# Mutating a minibinder against a bacterial NTF2 family protein

The target is a bacterial nuclear transport factor 2 (NTF2) family protein.

Target sequence: MAETGDLSNFRDTKAIADELGLWCRIVDTRSLERMPEVFAQDIHWDFGKGTADEGLDLVIARIRAHLVDQVLCGPTQHQLANTRIDIDGDQAESEAYFLAAHAGIGPYAGKTLLQWGNYLDSWRRTDDGWRIVKRVYRIDISDGPLEIVYGNDTGHLWQDGDNRKIDR

Starting binder, the first baseline: MVDELKDHMNFPMVRKKGKKIYTVVLKVKRKEDSKDIEDDDKKKYNVHIVIKTNDGEKTEKDIHLDGKELRKFLKKALQ

The two are predicted to dock like this:
Amino acid sequence: MAETGDLSNFRDTKAIADELGLWCRIVDTRSLERMPEVFAQDIHWDFGKGTADEGLDLVIARIRAHLVDQVLCGPTQHQLANTRIDIDGDQAESEAYFLAAHAGIGPYAGKTLLQWGNYLDSWRRTDDGWRIVKRVYRIDISDGPLEIVYGNDTGHLWQDGDNRKIDR
Amino acid sequence: MVDELKDHMNFPMVRKKGKKIYTVVLKVKRKEDSKDIEDDDKKKYNVHIVIKTNDGEKTEKDIHLDGKELRKFLKKALQ
Repeated sequence: MAETGDLSNFRDTKAIADELGLWCRIVDTRSLERMPEVFAQDIHWDFGKGTADEGLDLVIARIRAHLVDQVLCGPTQHQLANTRIDIDGDQAESEAYFLAAHAGIGPYAGKTLLQWGNYLDSWRRTDDGWRIVKRVYRIDISDGPLEIVYGNDTGHLWQDGDNRKIDR
Repeated sequence: MVDELKDHMNFPMVRKKGKKIYTVVLKVKRKEDSKDIEDDDKKKYNVHIVIKTNDGEKTEKDIHLDGKELRKFLKKALQ
């Protein structure tokens, strides 16, 4: 391309932003077979507190366990804001605030879990587009029953009081 | 570990053995006819177990435990 680096940077920024939005649509529709369109197979997903999943199949299994298989979580909506994207050749870094709403079902019908947090993502350009190779996932604020997503054993992945849990 | 047994509890878990990944969900429910039993160790529970593999196989089963057996079962299962 004979165009300036500004145009290439703009296209890369647009592509990464689209991929972040696609993640939200994938998880909210439970179209988890589409996860490779956003994430690398060797993804490192850091949940904090010394816990992480290595590899996309494990990440998918955990999401499925939490949002599908325990049958406590109905509709969800993940929204992103305050996105920053920094391109450096074939690598990139991004930050996005997220708000994730989870409607309860079954014993949690009529209740909602709201979570505010951050995705800090590291990206690699591939022949098929940009892919997340590392995600640092942090929850800043939670409101509502954590059980909707995590069930009754939250000590493995989520410590109560991930700084922002409202104490009752 | 689970100190207090509630009338329903869920434990979503992911396990990896070699290249196989298993999703295991324990759905624990206290039986209605045992909730008036004063000794928590003698209350009765159903544990519905759902195991899925990443290649699509699914197994479900139910086991019936009292509170003492349930504490032991959960201690092993959640390791």

All structures and binding effects here are computed predictions, with no experimental measurements behind them.

## The first strand and its neighbors

What happens when the binder takes His8Phe, Phe11Val and Leu78Met together? His8 rests against target Pro107, Phe11 lies on target Asn152 and Asp153, and Leu78 grazes Asp153.

Prediction: The effect is negative. Phe8 adds target Leu72 and binder Pro12 gains target Gly151, but Val11 only brushes its partners and Met78 has no stable contact. Losing the ring at 11 may outweigh the gains, though the mutations are not separated.

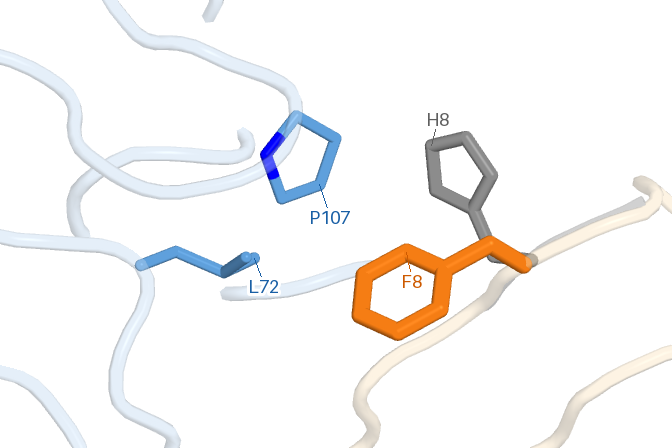
His8Phe near target Leu72 and Pro107, with the old side chain gray, the new one orange and target residues blue. Here and below, any dashes link polar atoms that lie close in one sampled model; the description keeps to bonds found in a majority of the models.

How does Met9Gln fare? Binder Met9 leans on target Asn152.

Prediction: This mutant has a negative effect. Gln9 still touches Asn152, so the contacts do not explain the decline.

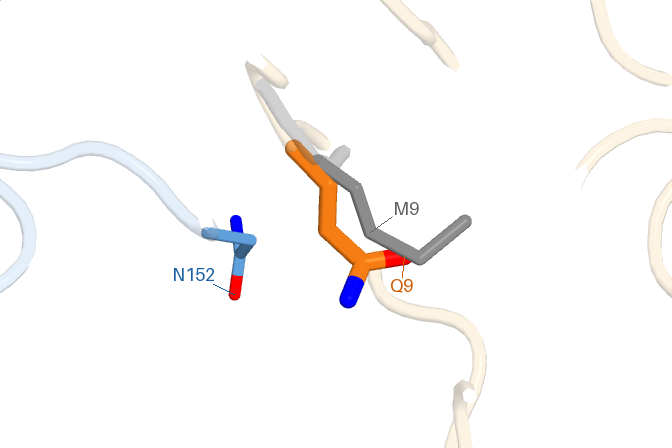
Met9Gln beside target Asn152.

What about Met9Ser with Phe11Arg? Both original residues meet target Asn152, and Phe11 also covers Asp153.

Prediction: The effect is strongly negative, and the binder can no longer be placed reliably. Removing two nonpolar side chains at once may strip too much packing from this target loop.

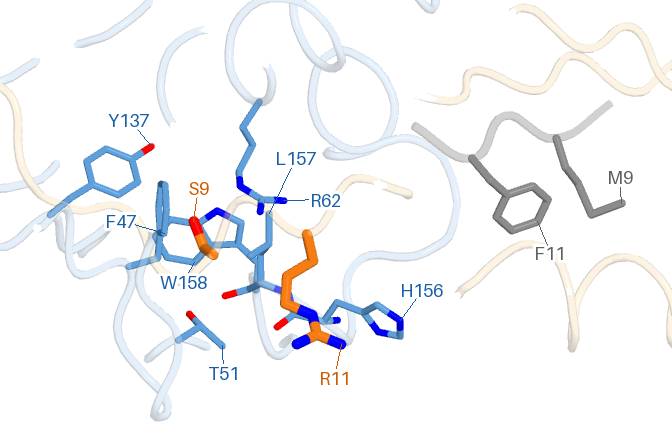
Phe11Arg and Met9Ser overlaid on the baseline's pose, with target residues including Arg62, His156 and Trp158.

What does Asn10Leu do? Binder Asn10 contacts target Gln70 and Leu72 and hydrogen-bonds to Gln70's backbone, while its own backbone bonds to target Asn152.

Prediction: The result is negative. Leu10 keeps the packing and the Asn152 bonds, but its side chain cannot hydrogen-bond to Gln70. Binder His8 and Lys27 also lose their contacts. Leucine seems to offer nothing in exchange for these losses.

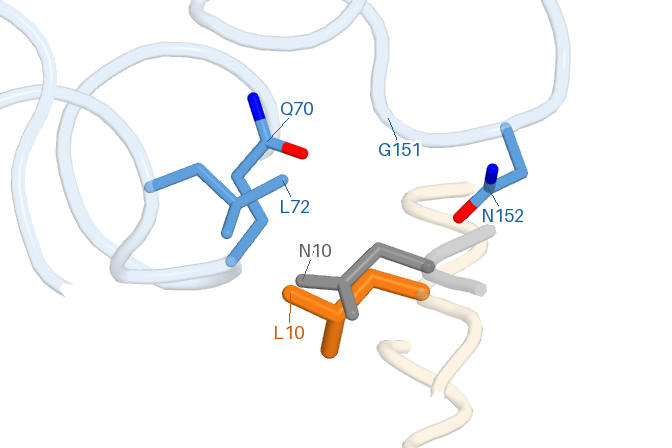
Asn10Leu among target Gln70, Leu72, Gly151 and Asn152.

How does Met9Tyr compare? It puts a ring where binder Met9 touches target Asn152.

Prediction: Its effect is negative. Tyr9 still meets Asn152, but binder Phe11 loses target Asp153. Methionine's flexible chain may fit here better than either tyrosine or glutamine.

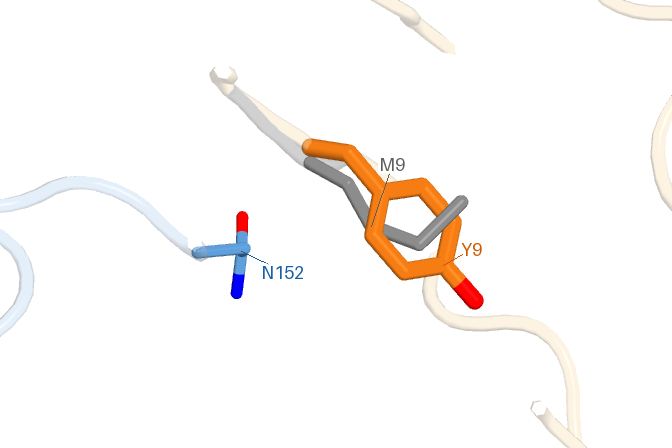
Met9Tyr beside target Asn152.

## Across the binder's sheet

What comes of Phe11Leu, Met13Glu and Ile21Leu? Phe11 covers target Asn152 and Asp153, Met13 skims target Ala65, and Ile21 sits against target Asp57 and Leu58.

Prediction: A large negative effect follows, with no dependable bound structure. Even leucine for isoleucine changes shape and strand preference, but any of the three mutations could be responsible.

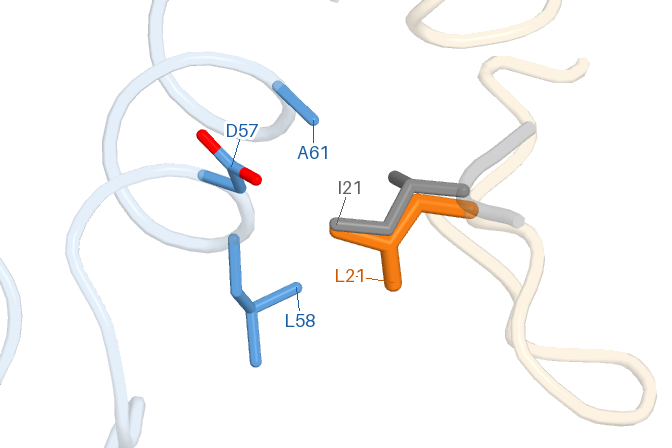
Ile21Leu near target Asp57, Leu58 and Ala61.

What if Asn10Ser, Ile21Asn and Thr23Trp are combined? Asn10 bonds to target Gln70 and Asn152, Ile21 meets target Asp57 and Leu58, and Thr23 touches target Ala65 and Asp69.

Prediction: The effect is sharply negative and the binding position becomes uncertain. Shortening residue 10, making 21 polar and enlarging 23 are all plausible causes.

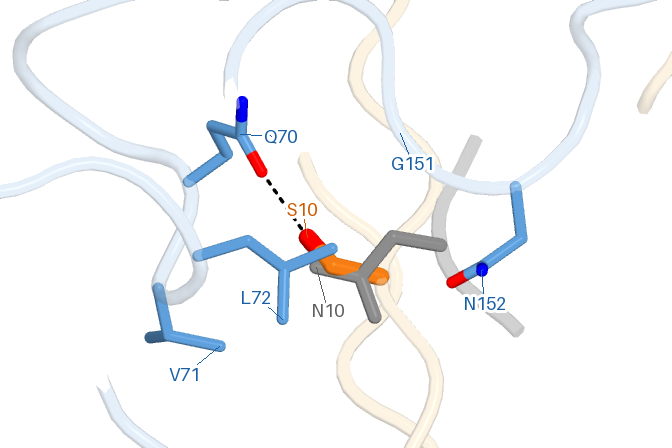
Asn10Ser with target Gln70, Val71, Leu72, Gly151 and Asn152.

What changes with Val25Asn? Binder Val25 lies against target Asp69 and Gln70.

Prediction: The effect is about neutral, so the baseline stands. Asn25 keeps Gln70 and hydrogen-bonds to Asp69's backbone, while binder Lys27 loses its bond to that backbone and His8 leaves target Pro107. The gain and losses may cancel.

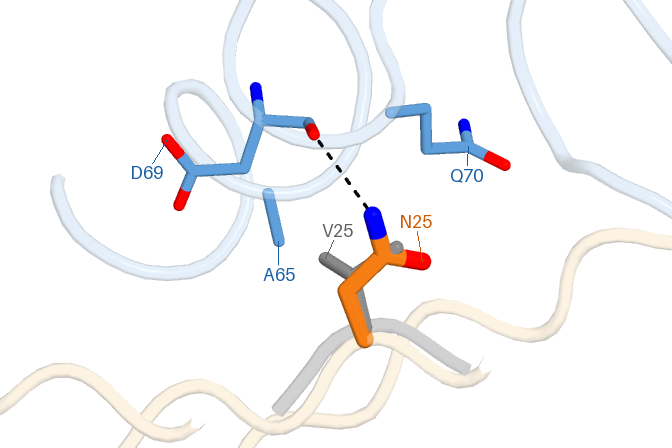
Val25Asn near target Ala65, Asp69 and Gln70.

How do Met9Gln, Val14Phe and Thr23Val behave together? Met9 touches target Asn152, Val14 nestles among target Leu58, Ala61 and Arg62, and Thr23 meets target Ala65 and Asp69.

Prediction: They have a strongly negative effect, leaving no trustworthy model of the complex. Met9Gln is already unfavorable alone, and Phe14 may additionally crowd the target helix.

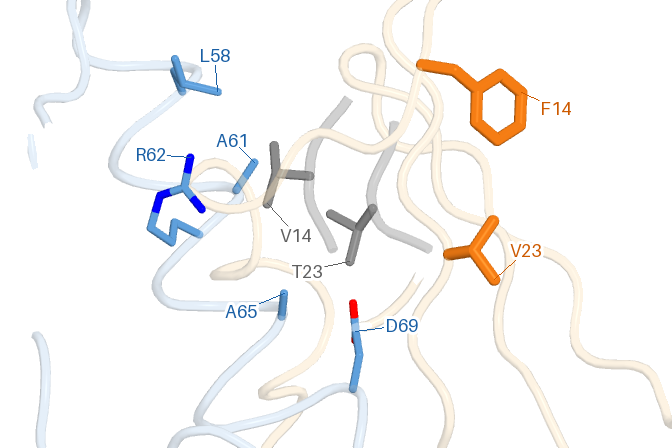
Val14Phe and Thr23Val overlaid on the baseline's pose, with target Leu58, Ala61, Arg62, Ala65 and Asp69.

What does Ile21Arg do on its own? Binder Ile21 contacts target Asp57 and Leu58.

Prediction: The effect is large and negative, and the binder has no well-defined placement. Arginine could in principle pair with Asp57, but a compact nonpolar side chain against Leu58 appears to matter more.

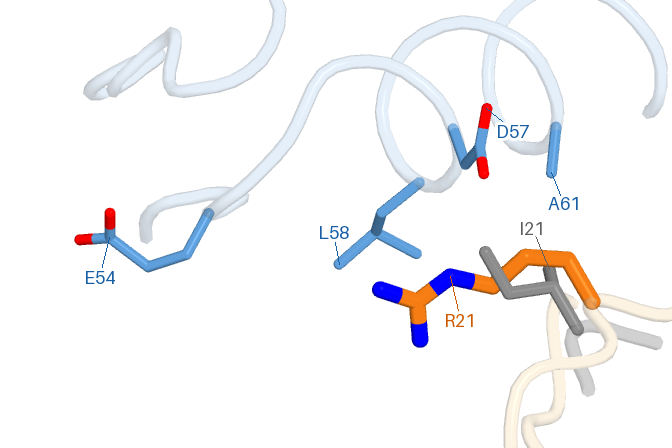
Ile21Arg near target Glu54, Asp57, Leu58 and Ala61.

## Around the target's loops

What about Lys6Arg? From a binder loop, Lys6 only just reaches target Asn152.

Prediction: The effect is essentially neutral, and the mutation is not kept. Arg6 forms a salt bridge with target Glu147, but exposed charge pairs compete with water and may add little.

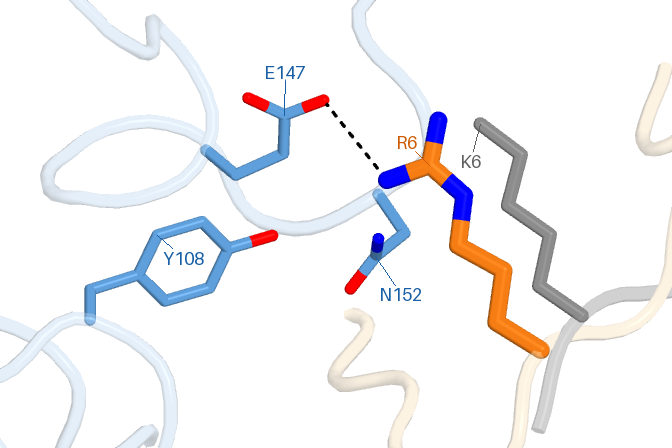
Lys6Arg with target Tyr108, Glu147 and Asn152.

How does the pair Asn10Gln and Phe11His fare? Asn10 bonds to target Gln70 and Asn152, and Phe11 rests on target Asn152 and Asp153.

Prediction: The net effect is negative. Gln10 bonds to the backbone of target Val71 instead of Gln70, His11 bonds to that of Asp153, and binder Pro12 gains target Gly151, while binder Lys27 loses its contacts. The new hydrogen bonds may not repay the cost of shedding water.

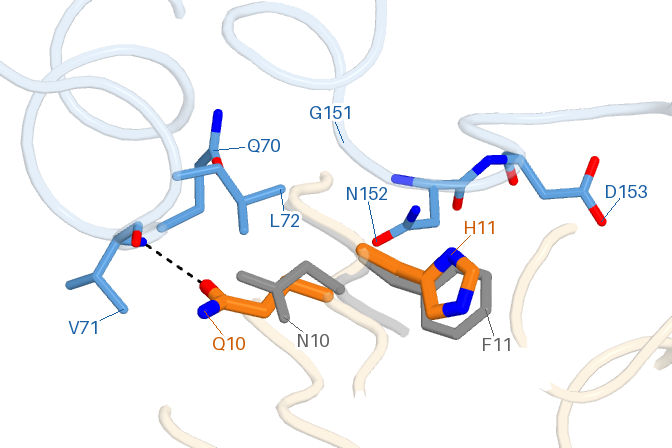
Asn10Gln and Phe11His with target Gln70, Val71, Leu72, Asn152 and Asp153.

What happens with Lys27Phe? Binder Lys27 hydrogen-bonds to the backbone of target Asp69 and touches target Gln70.

Prediction: The effect is positive, and this mutant becomes the baseline. Phe27 gives up the bond but lies against Gln70 and target Val71, and the backbone of binder Met1 now bonds to target Asp153. Covering nonpolar Val71 is probably worth more than a flexible lysine's hydrogen bond.

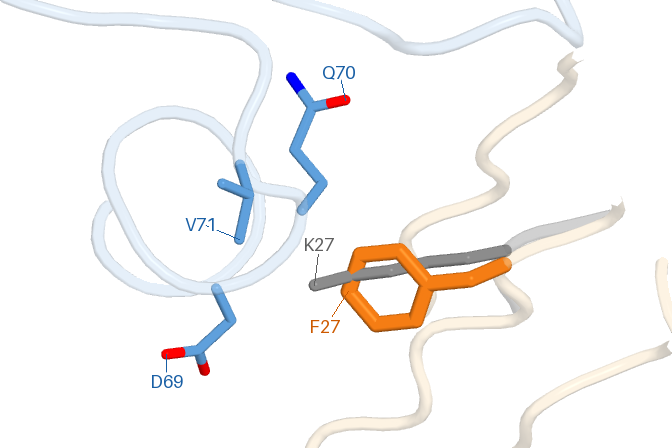
Lys27Phe beside target Asp69, Gln70 and Val71.

Does Met1Lys make a difference? In the new baseline, Met1 has that backbone bond to target Asp153.

Prediction: The effect is close to neutral, and Met1 stays. Lys1 makes no lasting contact, which suggests the bond at the chain's end contributes little.

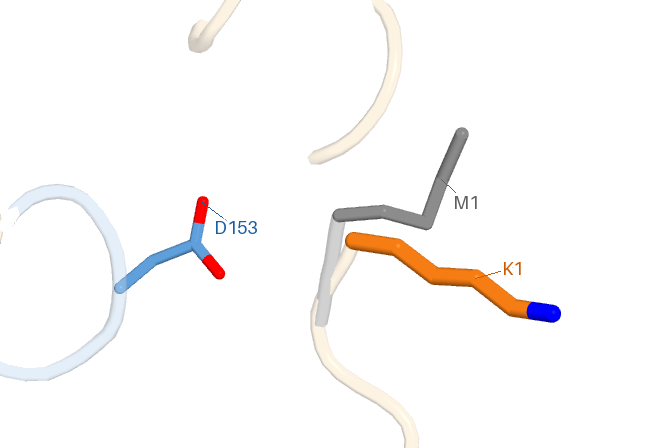
Met1Lys near target Asp153.

## The target helix and adjoining loops

What follows from Met9Gln, Pro12Arg and Thr23Leu? Met9 touches target Asn152, and Pro12 sits among target Ala65, His66, Gln70, Tyr150 and Gly151. Thr23 now contacts target Ala61 and Ala65 and hydrogen-bonds to Asp69.

Prediction: The effect is heavily negative, with no credible docking arrangement. Burying a charge at 12 could be costly, although the other two mutations may share the blame.

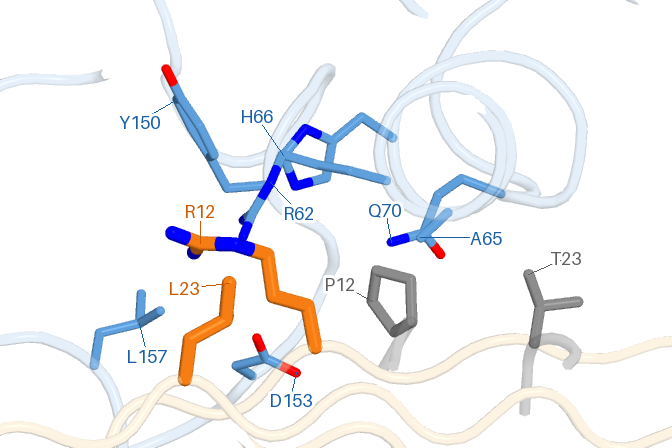
Pro12Arg and Thr23Leu with target residues including Ala65, His66, Gln70 and Tyr150.

What follows from Pro12Phe with Met13Ser? Pro12 occupies that same pocket by target His66 and Tyr150, and Met13 lightly touches target Ala65.

Prediction: This pair has a positive effect and joins Lys27Phe in the baseline. Phe12 meets target Ala65, His66, Gln70 and Tyr150, while Ser13 has no regular partner. Some contacts lapse, including binder Thr23 with Ala65 and Phe27 with Gln70. An aromatic ring may fill the pocket better and suit a strand better than proline, but neither mutation is tested alone.

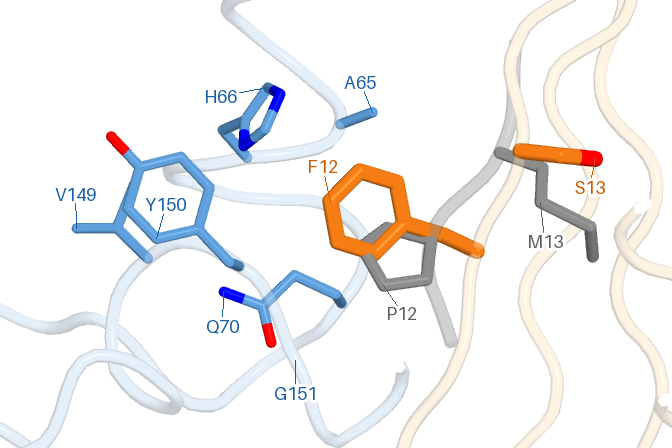
Pro12Phe and Met13Ser with target Ala65, His66, Gln70, Val149, Tyr150 and Gly151.

How does Ile21Ser fare on this baseline? Binder Ile21 still lies against target Asp57 and Leu58.

Prediction: The effect is strongly negative, and the binder's position is unresolved. Since small serine and long arginine each do this alone, the site likely depends on isoleucine's nonpolar bulk and shape.

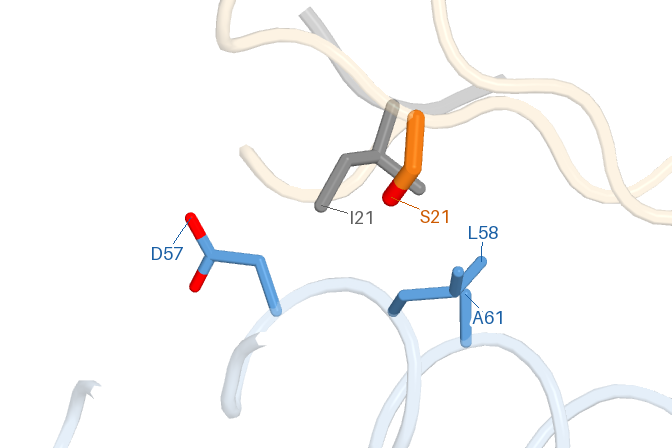
Ile21Ser near target Asp57, Leu58 and Ala61.

What do Asn10Tyr, Lys31Glu and Asp40Glu do together? Asn10 bonds to target Gln70 and Asn152 and touches target Leu72, while Lys31 and Asp40 sit in binder loops without persistent target contacts.

Prediction: The effect is positive, and all three are carried forward. Tyr10 loses the Gln70 bond but keeps the Asn152 bonds and spans Leu72 and target Pro107. Binder Phe12 trades Gln70 for target Val71 and Gly151, Lys16 gains a salt bridge to target Asp57, and Val25 leaves Asp69 and Gln70. Tyrosine's longer reach may supply what leucine lacked, though the two glutamates could help without touching the target.

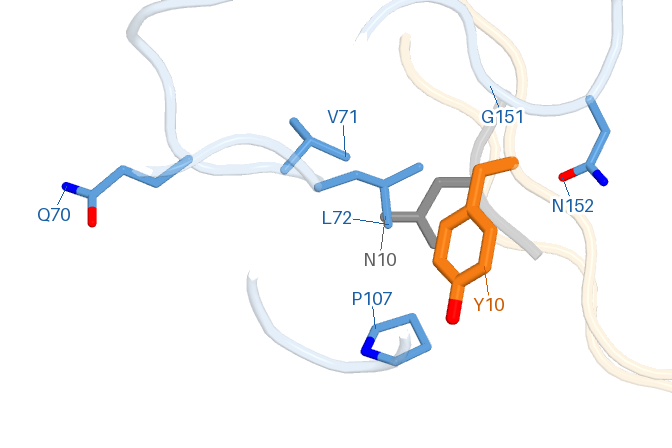
Asn10Tyr with target Gln70, Val71, Leu72, Pro107, Gly151 and Asn152.

## What this target wants

The best design carries Asn10Tyr, Pro12Phe, Met13Ser, Lys27Phe, Lys31Glu and Asp40Glu. It is predicted to bind far better than the start, with a confidently modelled interface.

Final sequence: MVDELKDHMYFFSVRKKGKKIYTVVLFVKREEDSKDIEDEDKKKYNVHIVIKTNDGEKTEKDIHLDGKELRKFLKKALQ

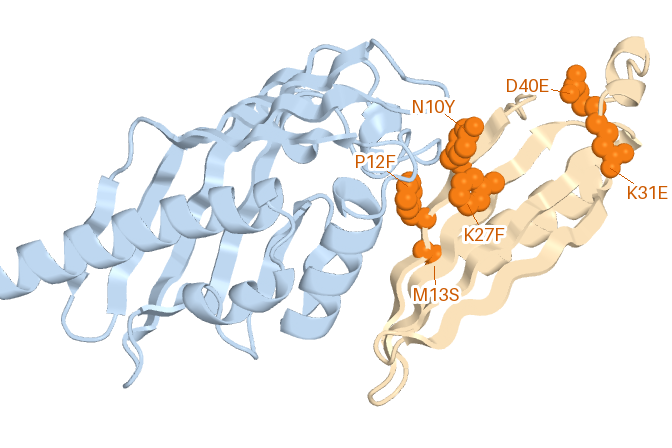
The final complex, with the target pale blue, the binder pale orange and side chains that differ from the start as orange spheres.

The predictions favor a binder sheet rich in aromatic side chains. Phe12 sits among target Ala65, His66, Val71, Tyr150 and Gly151, and Phe27 covers Val71. Tyr10 spans target Leu72 and Pro107 while its backbone bonds to Asn152. Of these three, only Phe27 is supported by a single mutation.

They also favor keeping binder Met9 and Phe11 along target Asn152 and Asp153, compact Val14 against target Ala61 and Arg62, and especially Ile21 against target Asp57 and Leu58. Binder Lys16 and Lys52 pair with target Asp57 and Asp69, though neither is tested directly.

The clearest things to avoid are polar or charged residues at binder position 21 and glutamine or tyrosine at 9. Replacing Phe11, enlarging Val14 and putting a charge at 12 also look risky, on evidence from combined mutations only. Here the predictions favor well-fitted nonpolar packing over extra hydrogen bonds or salt bridges.